# Engineering a nanobody against the toxin ParE1/3/4

The target was the Enterobacterales toxin ParE1/3/4: MGTFTLTDDAKEDLKEVKAYSLQHWNSAITRVYLQGMRNTMQIVADNDMGIDISAETWPGILCWPYERHSFFFVRVKGVIQVIGILHQSRLPKVLLKRRPA

The starting binder was a 117-residue nanobody: QLQLVESGGGLVQAGGSMRLSCAASGSLSSYVTGWHRQAPGKQRELVAAIAGSATYYDDSVKGRFTISRDNTKNTVYLQMNSLKVEDTAVYYCARYDWGYGDGAVYWGQGTQVTVSS

Structure prediction before any mutation:
Amino acid sequence: MGTFTLTDDAKEDLKEVKAYSLQHWNSAITRVYLQGMRNTMQIVADNDMGIDISAETWPGILCWPYERHSFFFVRVKGVIQVIGILHQSRLPKVLLKRRPA
Amino acid sequence: QLQLVESGGGLVQAGGSMRLSCAASGSLSSYVTGWHRQAPGKQRELVAAIAGSATYYDDSVKGRFTISRDNTKNTVYLQMNSLKVEDTAVYYCARYDWGYGDGAVYWGQGTQVTVSS
Repeated sequence: MGTFTLTDDAKEDLKEVKAYSLQHWNSAITRVYLQGMRNTMQIVADNDMGIDISAETWPGILCWPYERHSFFFVRVKGVIQVIGILHQSRLPKVLLKRRPA
Repeated sequence: QLQLVESGGGLVQAGGSMRLSCAASGSLSSYVTGWHRQAPGKQRELVAAIAGSATYYDDSVKGRFTISRDNTKNTVYLQMNSLKVEDTAVYYCARYDWGYGDGAVYWGQGTQVTVSS
């Protein structure tokens, strides 16, 4: 069984998703949306899934869609580390400032 | 313009079963979708919702109702078992549009479910 983790930047992205949902809808809808996102991250971690997006970001970055968002991650030894969660209207290039030195 | 059309409601005896359908004129596959109900004189309440593989059920229907979605048919279902008189309501399906800066909810017209004792 694979595992996933979130960077501090990805955790901040998740807080923004949560805040948007609570502002516009309610806690029940927010909870089901975020649980679906976590379930999808777990499925991607358990399997060899990911779309190579190196051309728009940097080497090693994969992405996977979930509903109106995409999450972006690296895979190392059966673990995925989620580095970003972006709404579909945003381009992956916004992640460039998150590239490790 | 998204249109949601519920069907499958009607009269059923307590203890019985009924399956509601909600056909969408556009995609449901990338959205939270769910069922609400409104009994006479009461506020509309969320009954069940689905997002990806995650589901939510109100405590009053857990174990009796099942939400499911067929993305190839743009249809969401509510299977209702062990129906009680208190389940009597107009049932509405909803799609929650998670837009950047726009959090609209689209509603169907509703379908009446009447549970007789």

The site on the toxin included helical residues such as Y20, I29, V32 and Y33, the strand residue H87, and the loop residues W25, E67 and R68. The nanobody approached it with all three binding loops, CDR1 to CDR3. Numbering is sequential along each chain and follows no antibody scheme.

Each round mutated the working design, meaning the best nanobody so far. All structures and binding outcomes here were predicted by computation, and none was measured.

## Round 1: Positions 101 and 102

With G to L at position 101 and D to L at position 102, the complex was predicted to be less stable. Both original CDR3 residues had only grazed target Y20. The variant could not be placed reliably, so contacts offered no explanation, and the starting design was kept.

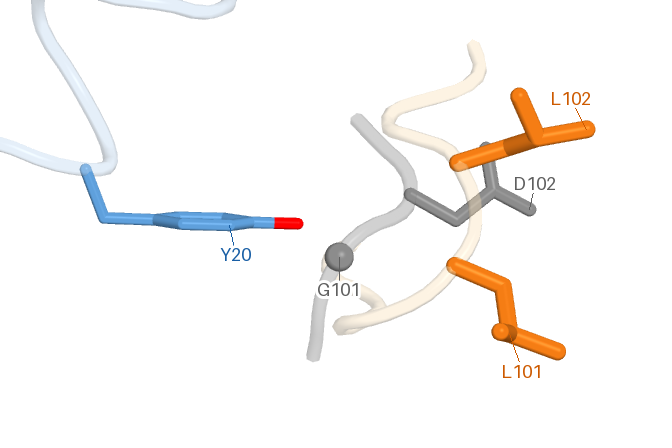
G to L at position 101 and D to L at 102 near target Y20, with old side chains gray, new ones orange and target residues blue. The close-ups each come from a single predicted structure, whose polar contacts are dashed; the description keeps to bonds found in a majority of the models.

## Round 2: Positions 98 and 103

W to Y at position 98 with G to L at position 103 was predicted to enhance affinity. The tyrosine kept the tryptophan's packing against target V17, Y20, S21, W25, Y33, R68 and H69, and added a hydrogen bond to the backbone of V17. The leucine traded a backbone hydrogen bond to target Y20 for packing against the rings of Y20, H24 and W25, a suitable surface for a nonpolar side chain.

Nearby, binder D97 gained a salt bridge to target R68, and the loop's backbone hydrogen bonds rearranged. Either mutation could have driven the gain, and both entered the working design.

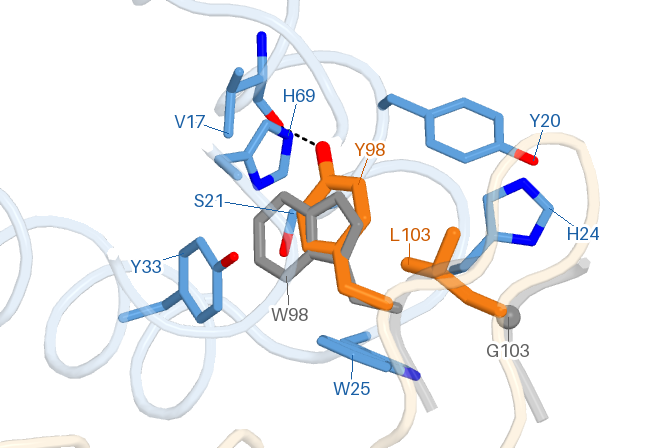
W to Y at position 98 and G to L at 103 among target V17, Y20, H24 and W25.

## Round 3: Positions 54 and 100

After A to G at position 54 and Y to I at position 100, the binder was expected to grip far more loosely. Binder A54 had rested on target Q35, and binder Y100 on target H87, S89 and R90. No dependable pose emerged, perhaps because both mutations removed packing surface.

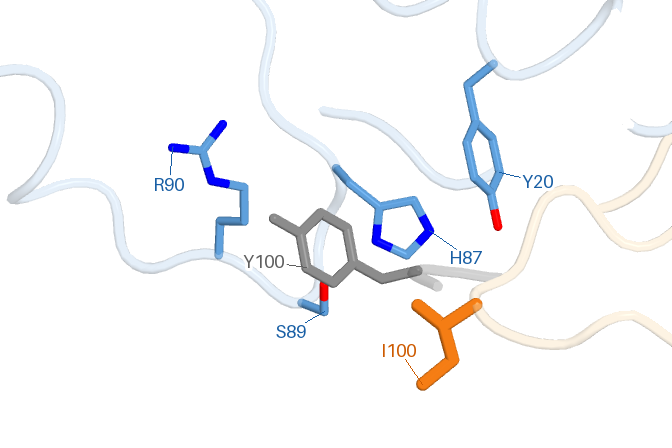
Y to I at position 100 near target H87, S89 and R90.

## Round 4: Positions 30 and 49

With S to N at position 30 and A to Y at position 49, predicted affinity fell sharply. Binder S30 had lain against target E67, while binder A49 had skimmed target I29 and V32. The new pose was uncertain, but a tyrosine may have crowded that helix.

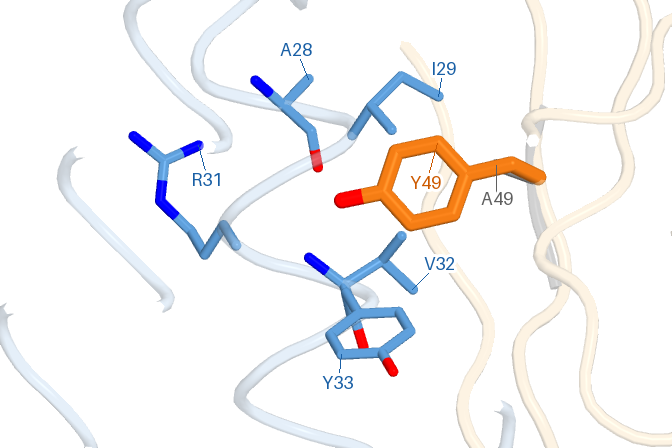
A to Y at position 49, laid onto the earlier pose, near target I29 and V32.

## Round 5: Positions 30 and 100

S to G at position 30 with Y to L at position 100 appeared to impair modelled binding. The glycine exchanged packing on target E67 for a backbone hydrogen bond. The leucine still touched target H87 but lost S89 and R90, and its backbone bond moved to target Y20. Tyrosine's longer reach may have mattered.

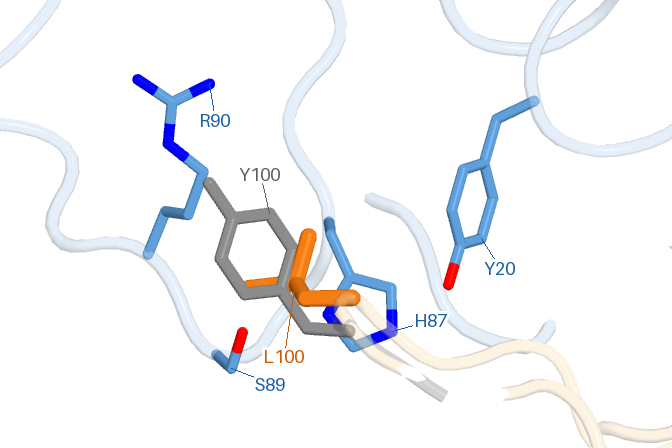
Y to L at position 100 near target Y20, H87, S89 and R90.

## Round 6: Positions 99 and 100

The variant with G to T at position 99 and Y to Q at position 100 was predicted to bind less strongly. The threonine stayed peripheral. The glutamine hydrogen-bonded to target S89 but gave up R90 and the backbone bond to H87, suggesting that a polar contact was a poor substitute for the ring.

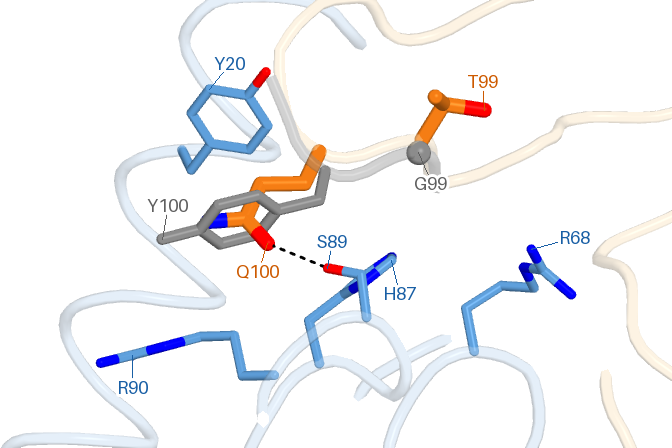
G to T at position 99 and Y to Q at 100 near target H87, S89 and R90.

## Round 7: Positions 53 and 98

Given S to F at position 53 and Y to L at position 98, the complex was computed to be less stable. The phenylalanine replaced a hydrogen bond to target N39 with packing on N39 and I43. The leucine, lacking both ring and hydroxyl, no longer reached target V17 or H69. Binder S30 and G52 also let go of target E67.

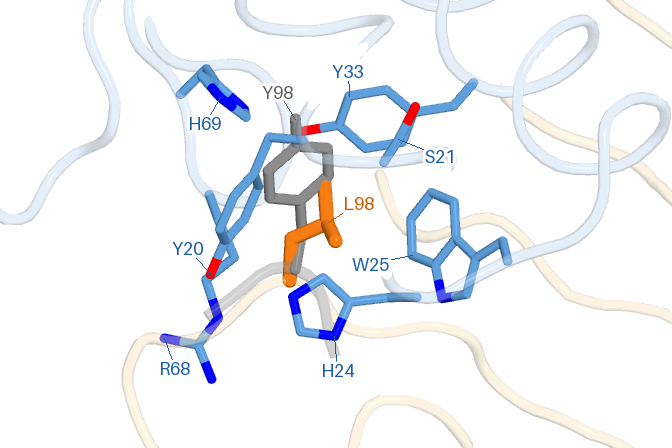
Y to L at position 98 among target Y20, W25, Y33 and H69.

## Round 8: Positions 97 and 100

D to E at position 97 with Y to L at position 100 was predicted to reduce affinity greatly. Glutamate kept the charge yet lost the salt bridge to target R68, so side-chain length probably mattered. The leucine again missed target R90 and the backbone bond to H87.

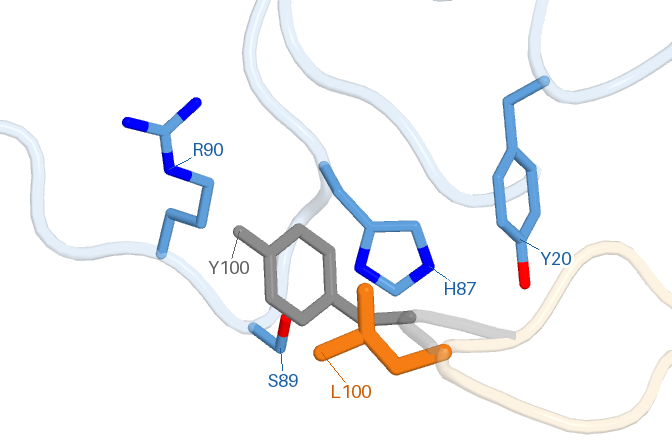
Y to L at position 100 beside target H87, S89 and R90.

## Round 9: Positions 30 and 98

Once S to G at position 30 and Y to W at position 98 were made, the predicted grip was much looser. The mutations removed a side chain touching target E67 and the hydroxyl available to target V17, and no reliable pose remained. Each new residue had been accommodated in an earlier design, so the size of the loss went unexplained.

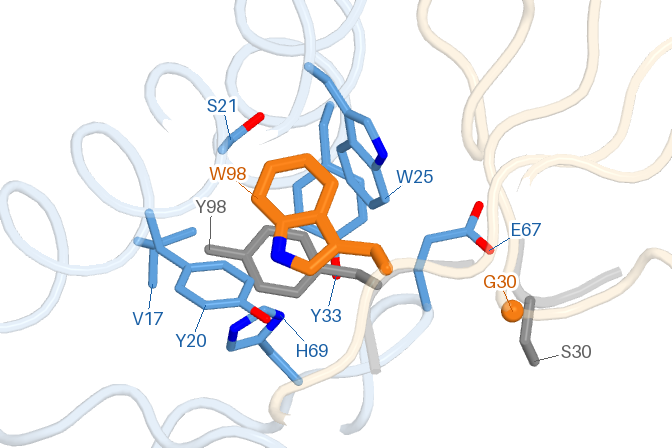
S to G at position 30 and Y to W at 98 with target V17, W25, Y33 and E67.

## Round 10: Positions 97 and 104

For D to M at position 97 with A to E at position 104, predicted affinity went down. Uncharged methionine could not keep the salt bridge to target R68. The glutamate, like the alanine before it, only brushed target W25 and offered no evident compensation.

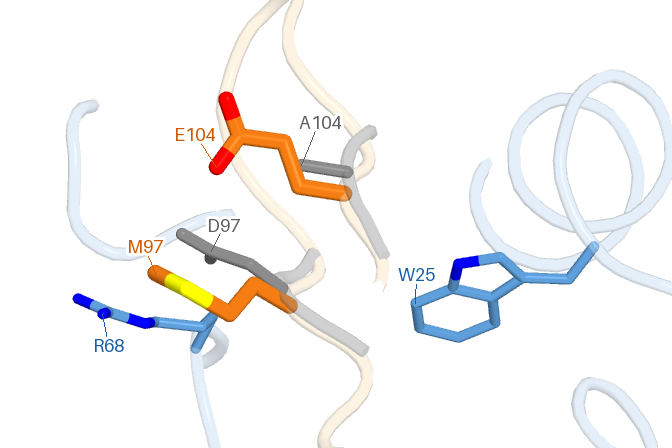
D to M at position 97 and A to E at 104 near target W25 and R68.

## Round 11: Positions 32 and 98

V to I at position 32 with Y to N at position 98 appeared to impair computed binding severely. Binder V32 had sat against target I29 and Y33. No trustworthy pose was found, though a small, polar asparagine would plausibly underfill the tyrosine's aromatic pocket.

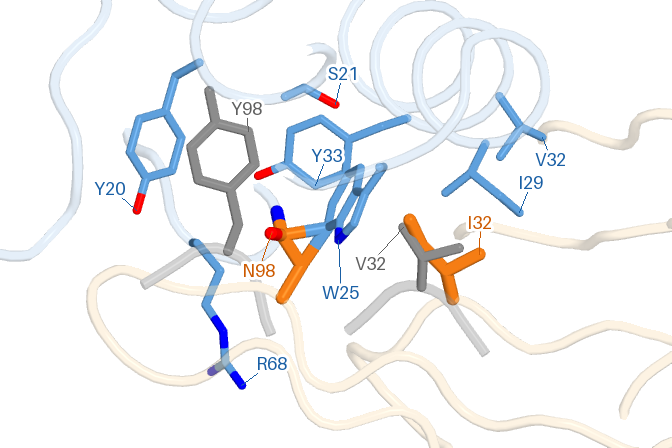
V to I at position 32 and Y to N at 98 near target Y20, W25, I29 and Y33.

## Round 12: Positions 99 and 103

The variant with G to D at position 99 and L to F at position 103 was expected to bind less strongly. The new aspartate paired with target R68, but binder D97 lost that partner, so the salt bridge merely moved. The phenylalanine touched the same residues as the leucine, while binder Y100 lost target R90.

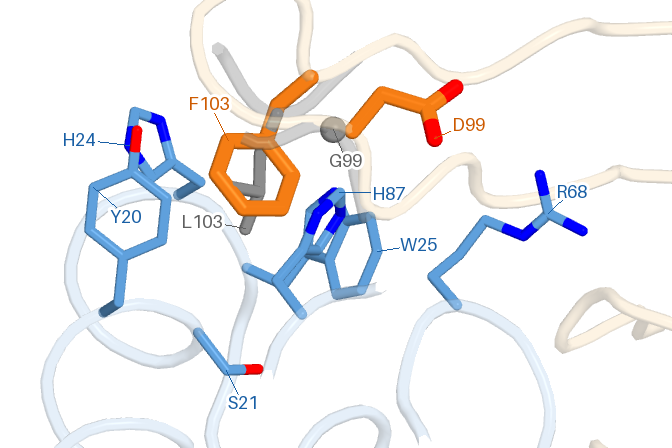
G to D at position 99 and L to F at 103 near target Y20, H24, W25 and R68.

## Round 13: Positions 51 and 99

With A to V at position 51 and G to S at position 99, the modelled complex was far less stable. Binder A51 had nestled against target V32, whereas binder G99 had made little contact. With no credible pose, crowding by valine and loss of glycine's flexibility remained guesses.

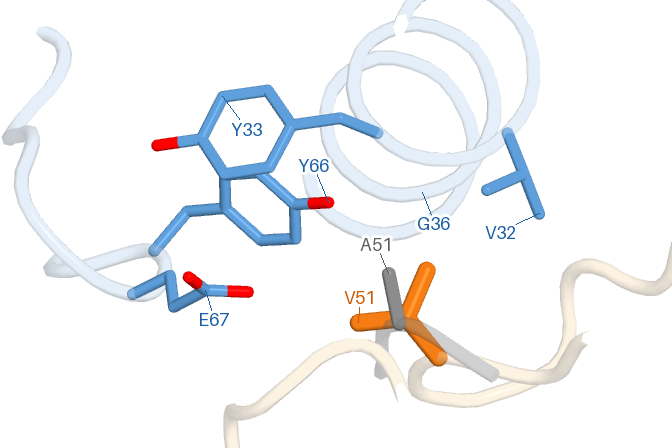
A to V at position 51 near target V32, Y66 and E67.

## Round 14: Positions 32 and 54

V to W at position 32 with A to Y at position 54 was predicted to reduce affinity steeply. The valine had met target I29 and Y33, and the alanine target Q35. The variant's placement was unresolved, but large rings may not have fitted against this helix.

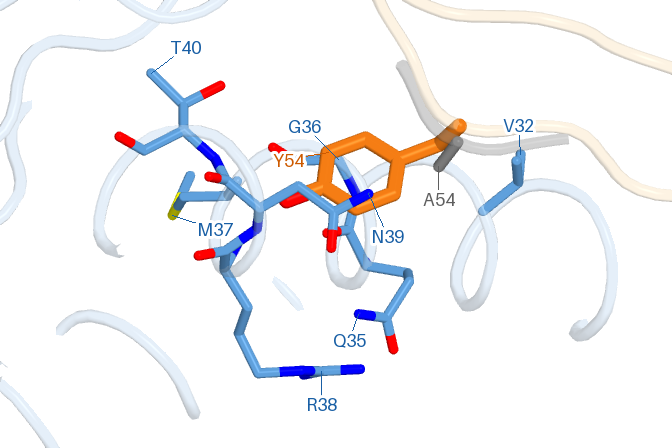
A to Y at position 54, laid onto the earlier pose, near target Q35, G36 and N39.

## Round 15: Positions 53 and 56

After S to D at position 53 and Y to W at position 56, the expected grip was far weaker. The serine had hydrogen-bonded to target N39, and the tyrosine had covered target A28 and V32. Added charge or bulk could have been responsible, but the pose was too uncertain to tell.

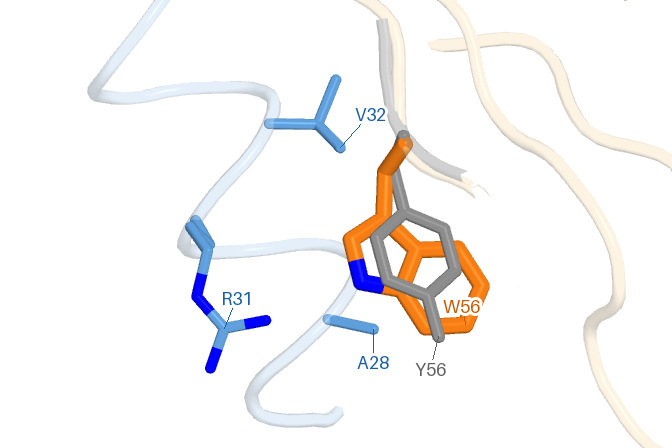
Y to W at position 56 near target A28, R31 and V32.

## Round 16: Positions 51 and 101

With A to S at position 51 and G to Y at position 101, predicted affinity rose greatly. The serine kept alanine's packing on target V32 and added hydrogen bonds to target Y66 and E67, supplying a hydroxyl with little extra bulk. The tyrosine simply retained glycine's backbone bond to target Y20.

The contacts pointed to the serine, although neither mutation was tested alone. Both joined the working design, which had been unchanged since round 2.

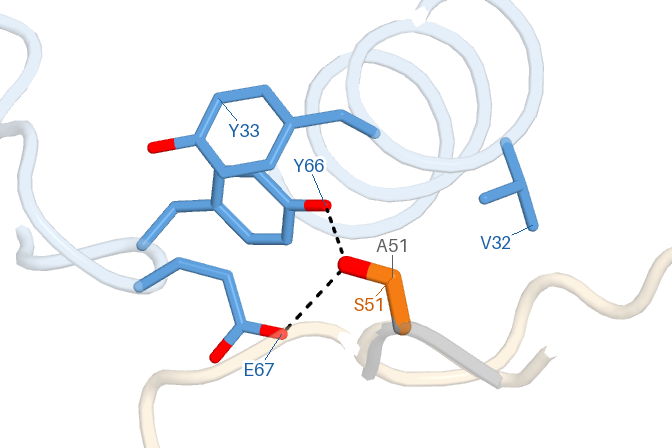
A to S at position 51 among target V32, Y33, Y66 and E67.

## Round 17: Positions 29 and 96

S to R at position 29 with Y to L at position 96 appeared to impair predicted binding badly. The serine had grazed target E67, and the arginine found no lasting partner. The leucine kept tyrosine's contacts with target W25 and I29, but binder Y98 lost target V17 and H69 and bonded to S21 instead. Binder Y96 may therefore have helped to seat Y98. Neither mutation was kept.

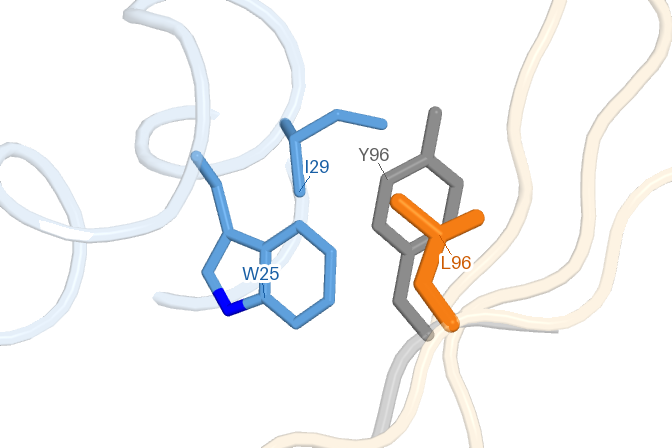
Y to L at position 96 beside target W25 and I29.

## The final design

The best design overall came from round 16: QLQLVESGGGLVQAGGSMRLSCAASGSLSSYVTGWHRQAPGKQRELVAAISGSATYYDDSVKGRFTISRDNTKNTVYLQMNSLKVEDTAVYYCARYDYGYYDLAVYWGQGTQVTVSS

It carried A to S at position 51, W to Y at position 98, G to Y at position 101 and G to L at position 103. Its interface was confidently modelled, and its predicted binding was far better than the starting nanobody's.

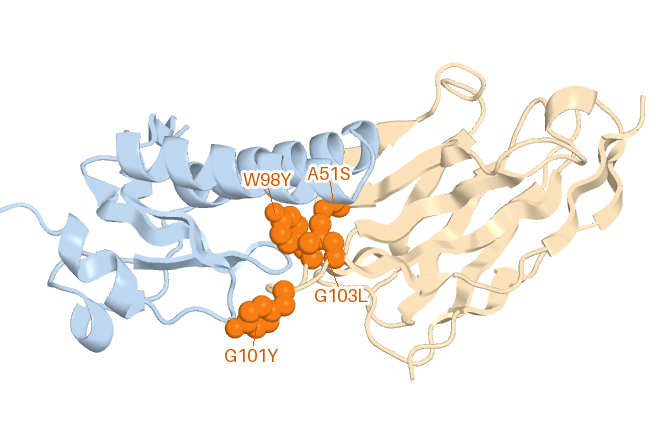
The final complex, with the target pale blue, the binder pale orange and the mutated side chains as orange spheres.

## What this target wants from a binder

In CDR3, the predictions favored a tyrosine at position 98, filling the pocket lined by target Y20, W25 and Y33 and bonding to the backbone of target V17. Around it they favored tyrosine at 96, a short acid at 97 for target R68, tyrosine at 100 across target H87, S89 and R90, and leucine at 103 against target Y20, H24 and W25. Tyrosine at 101 accompanied the largest gain, without a clear side-chain role.

In CDR2, they favored small hydroxyl side chains, with serine at 51 for target Y66 and E67 and serine at 53 for target N39.

They disfavored added bulk at binder positions 32, 49, 54 and 56 along the target helix, branching at 51, and every tested replacement of binder D97, Y98, G99 or Y100. Because mutations always came in pairs, each single-position preference remains an inference.